# Nanobody designs against a VCBS repeat-containing protein

The target is a VCBS repeat-containing protein from a Flavobacteriaceae bacterium, possibly a single domain of it: MRKLFTLLLIPVSFFSQDIEITQPDFRDVELANKHSDIIKIYAWYDSLGKNTLIMTADRNCGDMRDEYCDLRAYHYTGKNKLLWDIKDYAEDQYGMFLNDIEFSDVDSDGIVEISILYQLGADDIYSVKLIMHENGKKYAIRGKTGFDYRDRCVYDYDMFGRNSFEYAKNSFRNHALGLFSDAYNCYSD

The starting nanobody, numbered sequentially along its chain: QVQLVESGGGLVQAGGSLRLSCAVSGRLFNNSGLGWFRQAPGKEREFVATIRWGSGKTLYADSVKGRFTISRDTAKNMVFLQMNSLKIEDTALYYCAVAGPIYNRLRRDPKYYDYWGQGTQVTVSS

Folding the sequences together gives this model.
């Protein structure tokens, strides 16, 4: 899948309307000055024009890789207009962990879907979320995963209700379920 | 931060046995996978075995099934690899590793393991 390339110095992926996701240096992004504790910046052009996704997090909850007290994401488009943001917080003493950020155009409309996957714990059974945004619309899967003391998989999720995939396009729902299952379905162990 | 120290490597004749130990310091979760990997010169790092810290569930590479046993002692924060019926092909640098907390399934691919020891050499002679 084509994701990121800079020049002919890297392998070139294929797509009909190539949307290249880049990770610019924070110093080269004016919007970075509006934020502290930045962990990631992504940039791309699509049908909405220029897009910048800035992710920030508080790392003071622990010492493990990608362990955070909170996690925030800000999507700017056009002349740096905020299109959407999200925030979430660790539920217990173990912090939260960022599992994945995935970019797609599964309905081929030239507007990128951003899927952010994260867990709100790491002990035994913990809460997990997939939050997808496309063109300012939010879709969510909320669930639990992990193994109990008898090594039995718990994998449960909800796709219904407000800001869920209940009424989303089938392409969005199917893509999100694939991502969610790959990350959290412990039955395939 | 998790730190890992392997020990127990050495020279052994084919058909012999050897027991590797891995001392783990730092925070571990019950769902954490702890694994053994090996790398021979000029080859890619190869999965050997993994164990879920809390439950003790195990997974083995086909090439070692029936000969190697992974185990752990949660009280001592240790993981072990008992290697029996050793073959010349088992010669490698053996690494202990811990999967990141974001990977709740037992994993064979080294990319899912965030923390690694320095390795202990196992050499099997004819």
């Amino acid at each position: 899948m084509r994701k990121l390339f800079t020049l002919l110095l890297i392998p070139v992926s294929f797509f009909s309307q190539d949307i290249e996701i880049t990770q610019p240096d924070f110093r080269d992004v004016e919007l970075a000055n509006k934020h502290s504790d930045i962990i990631k910046i992504y940039a791309w052009y699509d049908s909405l024009g220029k897009n910048t996704l800035i992710m920030t997090a508080d790392r003071n909850c622990g010492d493990m890789r990608d362990e955070y007290c909170d996690l925030r994401a800000y999507h700017y488009t056009g002349k740096n207009k905020l299109l959407w943001d999200i925030k979430d917080y660790a539920e217990d003493q173990y912090g939260m962990f960022l599992n994945d950020i995935e970019f797609s155009d599964v309905d081929s409309d030239g507007i990128v879907e951003i899927s952010i996957l994260y867990q709100l714990g790491a002990d035994d059974i913990y809460s997990v979320k997939l939050i997808m945004h496309e063109n300012g619309k939010k879709y969510a899967i909320r669930g639990k995963t992990g193994f109990d003391y008898r090594d039995r998989c718990v994998y449960d999720y909800d796709m219904f209700g407000r800001n869920s995939f209940e009424y989303a396009k089938n392409s969005f729902r199917n893509h999100a379920l694939g991502l969610f299952s790959d990350a959290y379905n412990c039955y395939s162990d | 931060q998790v730190q890992l120290v392997e020990s127990g490597g050495g020279l052994v004749q084919a058909g012999g046995s050897l027991r590797l130990s891995c001392a783990v310091s730092g925070r571990l979760f019950n769902n954490s996978g702890l694994g053994w990997f090996r790398q021979a010169p000029g080859k890619e790092r190869e999965f050997v075995a993994t164990i879920r810290w809390g439950s003790g569930k195990t997974l083995y590479a086909d090439s070692v099934k029936g000969r190697f046993t992974i185990s752990r002692d949660t009280a001592k924060n240790m993981v072990f690899l008992q290697m029996n019926s050793l073959k010349i092909e088992d010669t490698a640098l053996y690494y202990c590793a811990v999967a990141g907390p974001i990977y709740n399934r037992l994993r064979r691919d080294p990319k899912y393991y965030d923390y690694w020891g320095q390795g202990t050499q196992v050499t099997v002679s004819s």

All structures and outcomes here are computed, and none has been measured.

1. What does Arg52Lys, in the binder's CDR2, do to the starting design? Predicted affinity falls sharply. The arginine lies against the target's Phe147 and forms salt bridges with Asp151 and Asp189, whereas the lysine design cannot be placed reliably. Lysine keeps the charge, so arginine's flat, branched tip probably matters too.

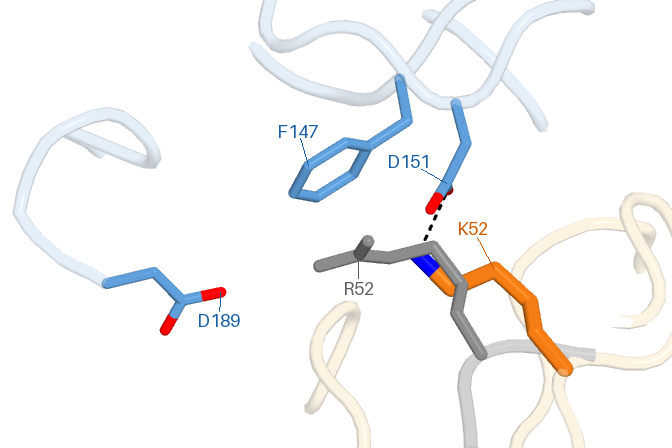
Arg52Lys beside the target's Phe147, Asp151 and Asp189, with the old side chain gray, the new one orange and target residues blue. Dashes in these pictures mark polar contacts in a single prediction; a bond that most other predictions lack is treated as absent in the text.

2. How do Arg105Tyr and Leu106Ala fare together in CDR3? The design ranks worse than the start. Arg105 hydrogen-bonds to the target's Ser188 and Asp182 backbone, while tyrosine only rests against Phe147 and Cys186. Position 106 loses its backbone hydrogen bond to the target's Asp189, and the binder shifts. Lost polar contacts may be the cost, but neither change is isolated.

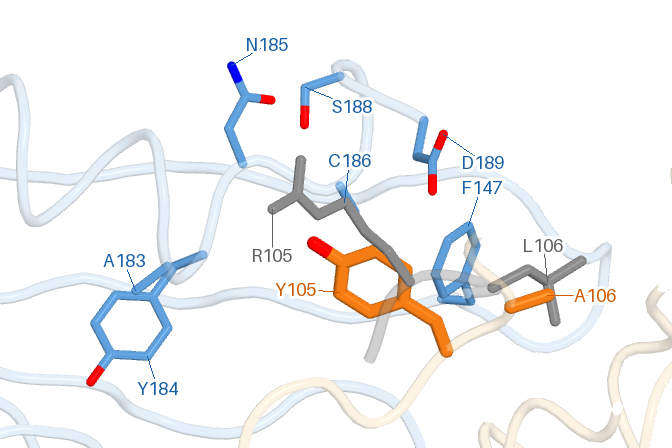
Arg105Tyr and Leu106Ala near the target's Phe147, Cys186, Ser188 and Asp189.

3. What follows from Arg27Thr in CDR1? This is expected to be a much weaker binder. Arg27 leans on the target's Met64 and pairs with Glu67; with threonine, no dependable complex emerges. A short, neutral side chain offers neither the reach nor the charge of arginine.

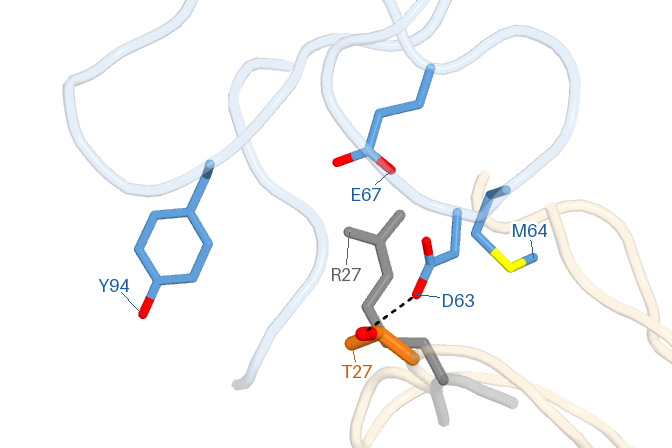
Arg27Thr with the target's Asp63, Met64, Glu67 and Tyr94.

4. What if Asn31Ser in CDR1 is combined with Leu106Ile in CDR3? Predicted binding is greatly reduced, and the binder's position becomes uncertain. In the starting design, Asn31 touches the target's Phe147 and hydrogen-bonds to the Asp124 backbone, while Leu106 bonds through its backbone to Asp189. Serine may be too short, or isoleucine's branching may disturb its loop.

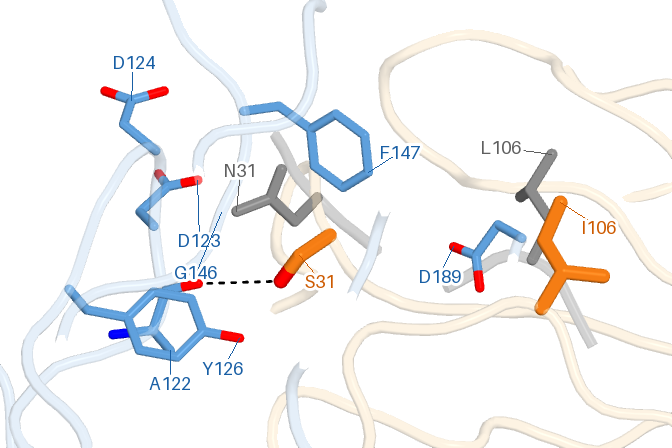
Asn31Ser and Leu106Ile near the target's Asp124, Phe147 and Asp189.

5. How does Phe29Arg in CDR1 compare with the start? It scores above it and becomes the working design. Like phenylalanine, arginine fits against the target's Met64, Tyr94, Ala122 and Asp123, and it adds a hydrogen bond to the Ala122 backbone. A long side chain with a polar tip seems to suit this partly acidic patch. Nearby, the binder's Asn31 trades its bond to the target's Asp124 backbone for one to Asp123, and Arg27 loses its salt bridge to Glu67.

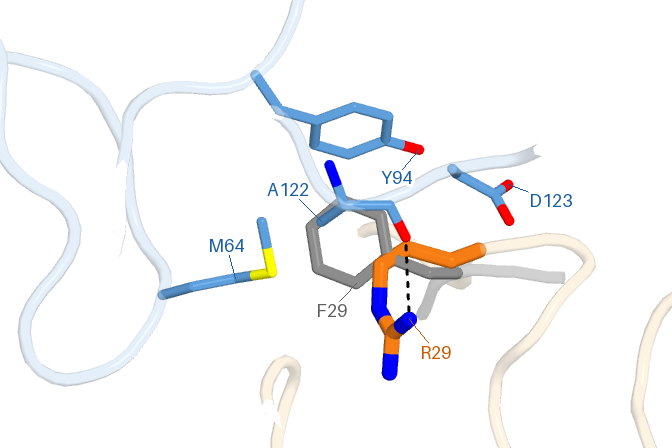
Phe29Arg among the target's Met64, Tyr94, Ala122 and Asp123.

6. With Arg29 in place, what do Arg27Thr and the CDR3 change Asn104Thr do? Predicted affinity falls steeply. Arg27 now rests on the target's Tyr94, which threonine only grazes. Thr104 keeps asparagine's hydrogen bond to the target's Tyr126 and its contact with Phe147. Position 27 is the likelier cause, since Arg27Thr alone was costly in design 3.

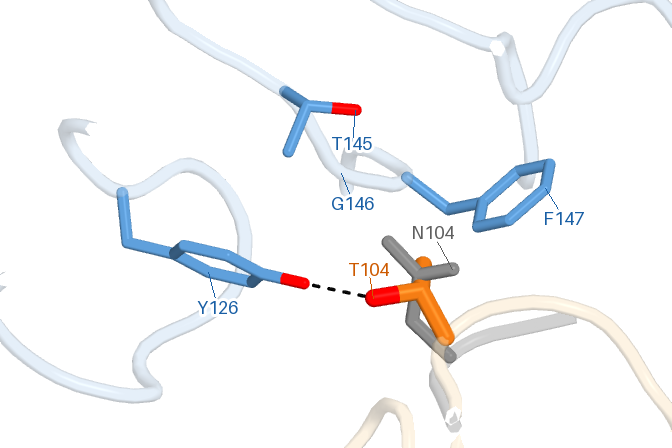
Asn104Thr beside the target's Tyr126, Thr145, Gly146 and Phe147.

7. How does the binder respond to Arg29Ile together with Ile102Val in CDR3? It ranks far worse than the working design. Ile29 still meets the target's Tyr94, Ala122 and Asp123, but gives up Met64 and the hydrogen bond to Ala122. Val102 touches the target's Phe97, as isoleucine does. The visible losses point toward position 29, though the changes are not tested separately.

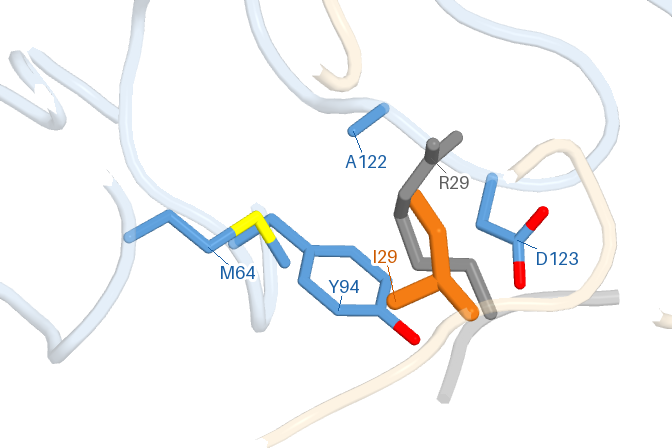
Arg29Ile with the target's Met64, Tyr94, Ala122 and Asp123.

8. What is the effect of Asn104Ser alone? Predicted binding is reduced. Serine stays against the target's Phe147 but loses the hydrogen bond to Tyr126, and the binder's Ile102 leaves the target's Phe97. Serine may be too small to make up for the missing bond through packing.

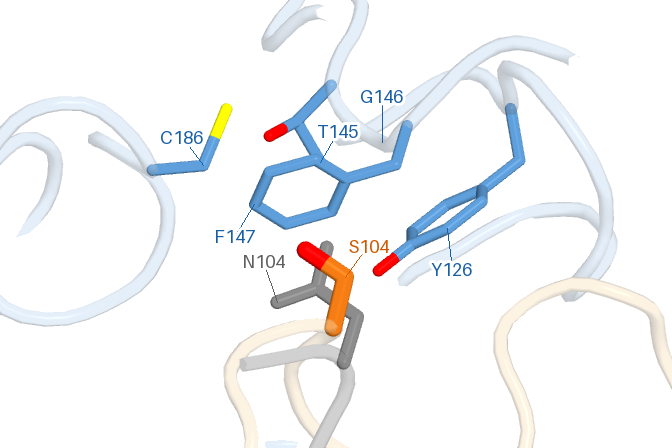
Asn104Ser near the target's Tyr126, Phe147 and Cys186.

9. What happens with Arg105Lys in CDR3? The design scores far below the working design and has no trustworthy docked structure. Arg105 lies along the target's Phe147 and Cys186 and hydrogen-bonds to Ser188. As at position 52, charge alone appears insufficient, perhaps because lysine lacks arginine's broad hydrogen-bonding head.

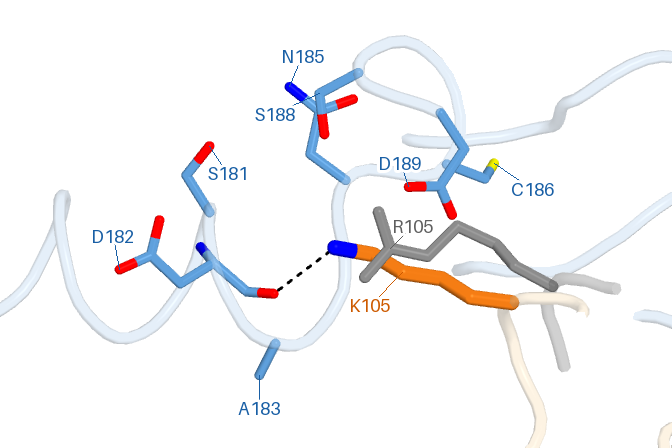
Arg105Lys near the target's Asp182, Cys186, Ser188 and Asp189.

10. Where does Arg29Ser leave the design? It is expected to be a far weaker binder, and its placement is unresolved. Serine is probably too small to span the target's Met64, Tyr94, Ala122 and Asp123, as both phenylalanine and arginine do.

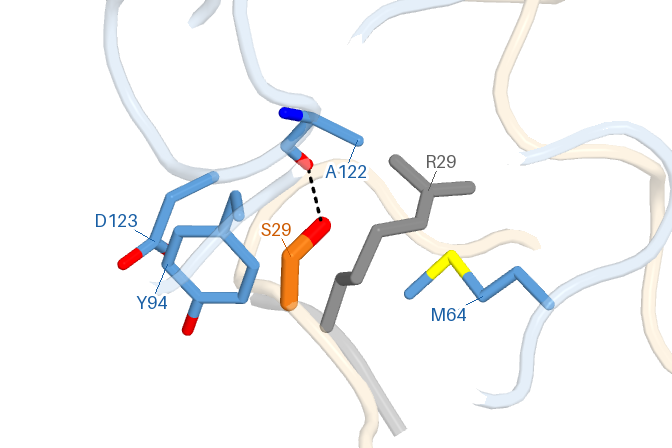
Arg29Ser with the target's Met64, Tyr94, Ala122 and Asp123.

11. What comes of pairing Asn31Asp with Arg105Thr? Predicted affinity falls a long way, with no convincing complex. Asn31 hydrogen-bonds to the target's Asp123 and sits against Asp124, so an aspartate could be repelled there. Threonine is also unlikely to cover the target's Phe147, Cys186 and Ser188 as Arg105 does. Either change could be responsible.

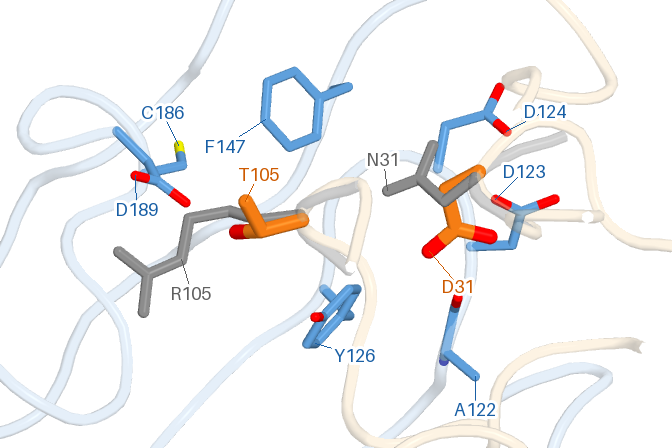
Arg105Thr and Asn31Asp, laid onto the earlier design's pose, near the target's Asp123, Asp124, Phe147 and Cys186.

12. How does Ser55His in CDR2 fare? It ranks much worse. Histidine touches and hydrogen-bonds to the target's Asp151 just as serine does, so the local contacts do not explain the result. Farther off, CDR1 rearranges, and the binder's Arg29 loses its hold on the target's Asp123 and Ala122 backbone.

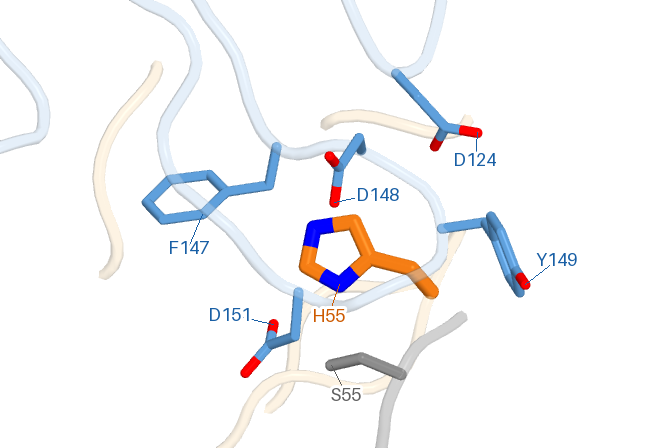
Ser55His near the target's Phe147, Tyr149 and Asp151.

13. What does Arg27Ile do? Predicted binding is strongly reduced, and the binder finds no well-defined position. The only contact Arg27 makes in the working design is with the target's Tyr94, which hardly explains so large an effect. Its length, or its charge near an acidic surface, may contribute.

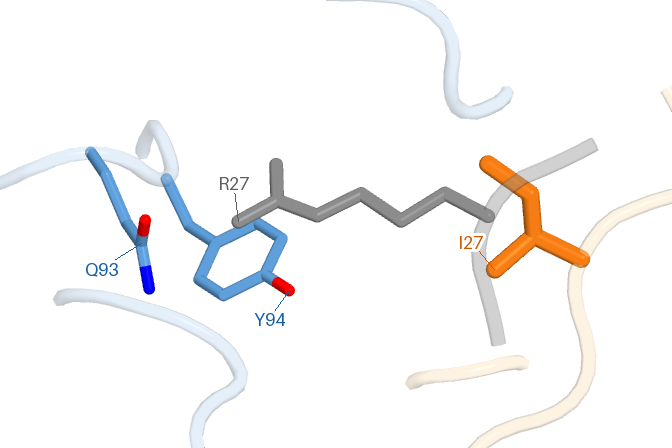
Arg27Ile beside the target's Gln93 and Tyr94.

14. What results from Ser55Gly together with Asn104Val? Predicted affinity rises, and both changes join Arg29 in the working design. Gly55 gives up the hydrogen bond to the target's Asp151 and scarcely reaches it. Val104 loses the bond to the target's Tyr126 but nestles against Phe147, Tyr184 and Cys186, a largely nonpolar group. The binder's Ile102 and Arg105 also gain hydrogen bonds, to the target's Asn99 and Asn185 backbone respectively. Better hydrophobic packing is a plausible reason, but neither change can be credited alone.

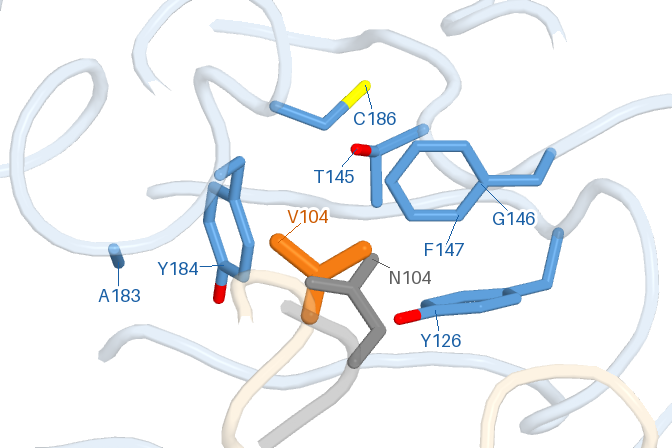
Asn104Val among the target's Tyr126, Phe147, Tyr184 and Cys186.

15. How does the working design respond to Arg52Gly? The result is expected to be a much weaker binder, with no credible docking arrangement. Glycine has no side chain to lie on the target's Phe147 or pair with Asp151. Taken with the lysine result, this suggests that the site needs arginine's shape as well as its charge.

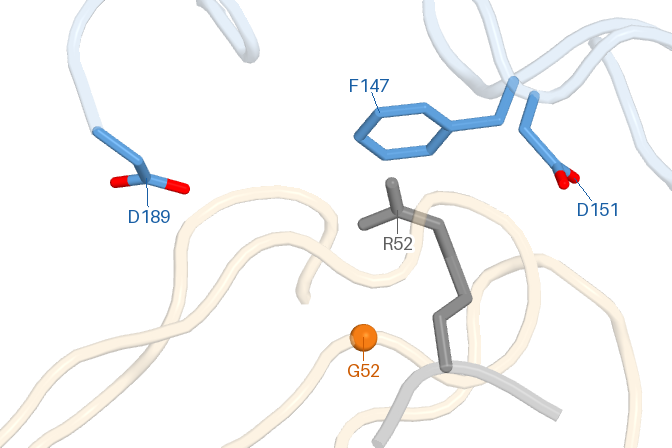
Arg52Gly with the target's Phe147, Asp151 and Asp189.

16. What about Pro101His in CDR3? It scores far below the working design. Proline sits against the target's Met64 and Phe97, with a backbone hydrogen bond to Gln119. Histidine keeps only Met64 and reaches Ala122, which the binder's Arg29 no longer contacts. The larger ring may crowd Arg29, and the loop may miss proline's rigidity.

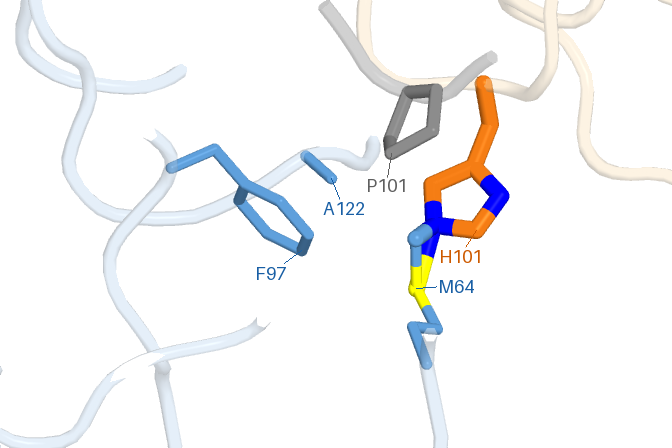
Pro101His with the target's Met64, Phe97 and Ala122.

17. What do Arg27Tyr and Asn31Tyr do together in CDR1? Predicted binding is heavily reduced, and the complex cannot be modelled with confidence. Arg27 rests on the target's Tyr94, and Asn31 hydrogen-bonds to Asp123 and the Asp124 backbone. Bulky rings may fit these places poorly, though their separate effects are unknown.

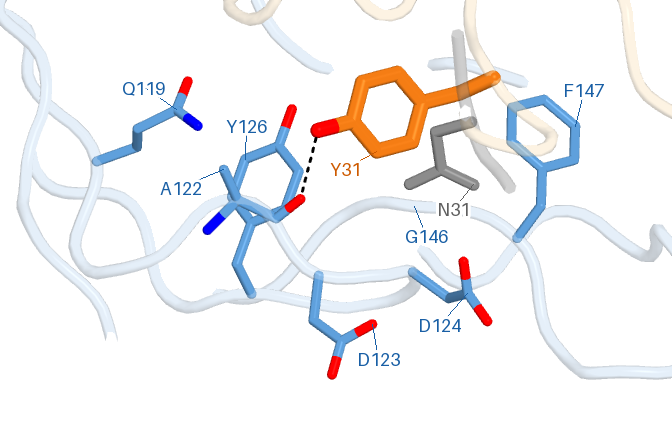
Asn31Tyr near the target's Ala122, Asp123, Asp124 and Phe147.

The best design overall is design 14, carrying Phe29Arg, Ser55Gly and Asn104Val. It ranks far better than the start, and its interface is predicted with confidence.

Its sequence is: QVQLVESGGGLVQAGGSLRLSCAVSGRLRNNSGLGWFRQAPGKEREFVATIRWGGGKTLYADSVKGRFTISRDTAKNMVFLQMNSLKIEDTALYYCAVAGPIYVRLRRDPKYYDYWGQGTQVTVSS

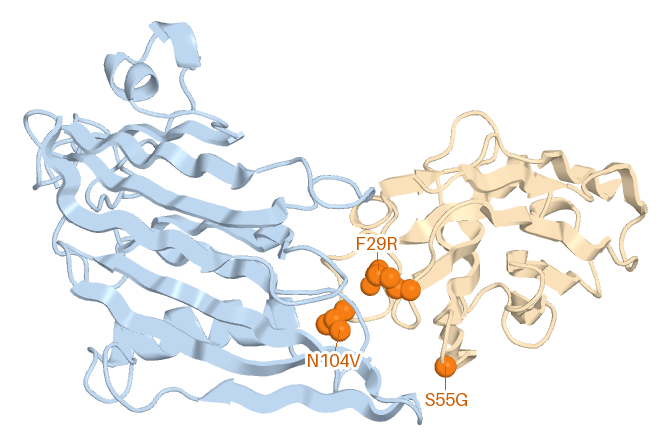
The final complex, with the target pale blue, the binder pale orange and side chains that differ from the start as orange spheres.

In CDR1, the predictions favor a long side chain at 29, with arginine the best of those tried, spanning the target's Met64, Tyr94, Ala122 and Asp123. They also favor keeping Arg27 on the target's Tyr94. The binder's Asn30 and Asn31 supply neutral hydrogen-bonding groups to the target's Asp123 and Asp124, although Asn31 is never changed alone.

In CDR2, they favor Arg52 against the target's Phe147 and Asp151, and a small residue at 55. In CDR3, they favor compact Pro101, which shares the target's Phe97 with Ile102, and Arg105 bonding to the target's backbone at Asp182 and Asn185. Nonpolar Val104 fits against the target's Phe147, Tyr184 and Cys186, but its benefit is seen only alongside Gly55. The binder's Asp114 and Tyr115, never varied, hold the target's Arg65.

The predictions argue against serine at 29 or 104, histidine at 55 or 101, and replacing the arginines at 27, 52 and 105. At the last two, even lysine is expected to weaken binding greatly.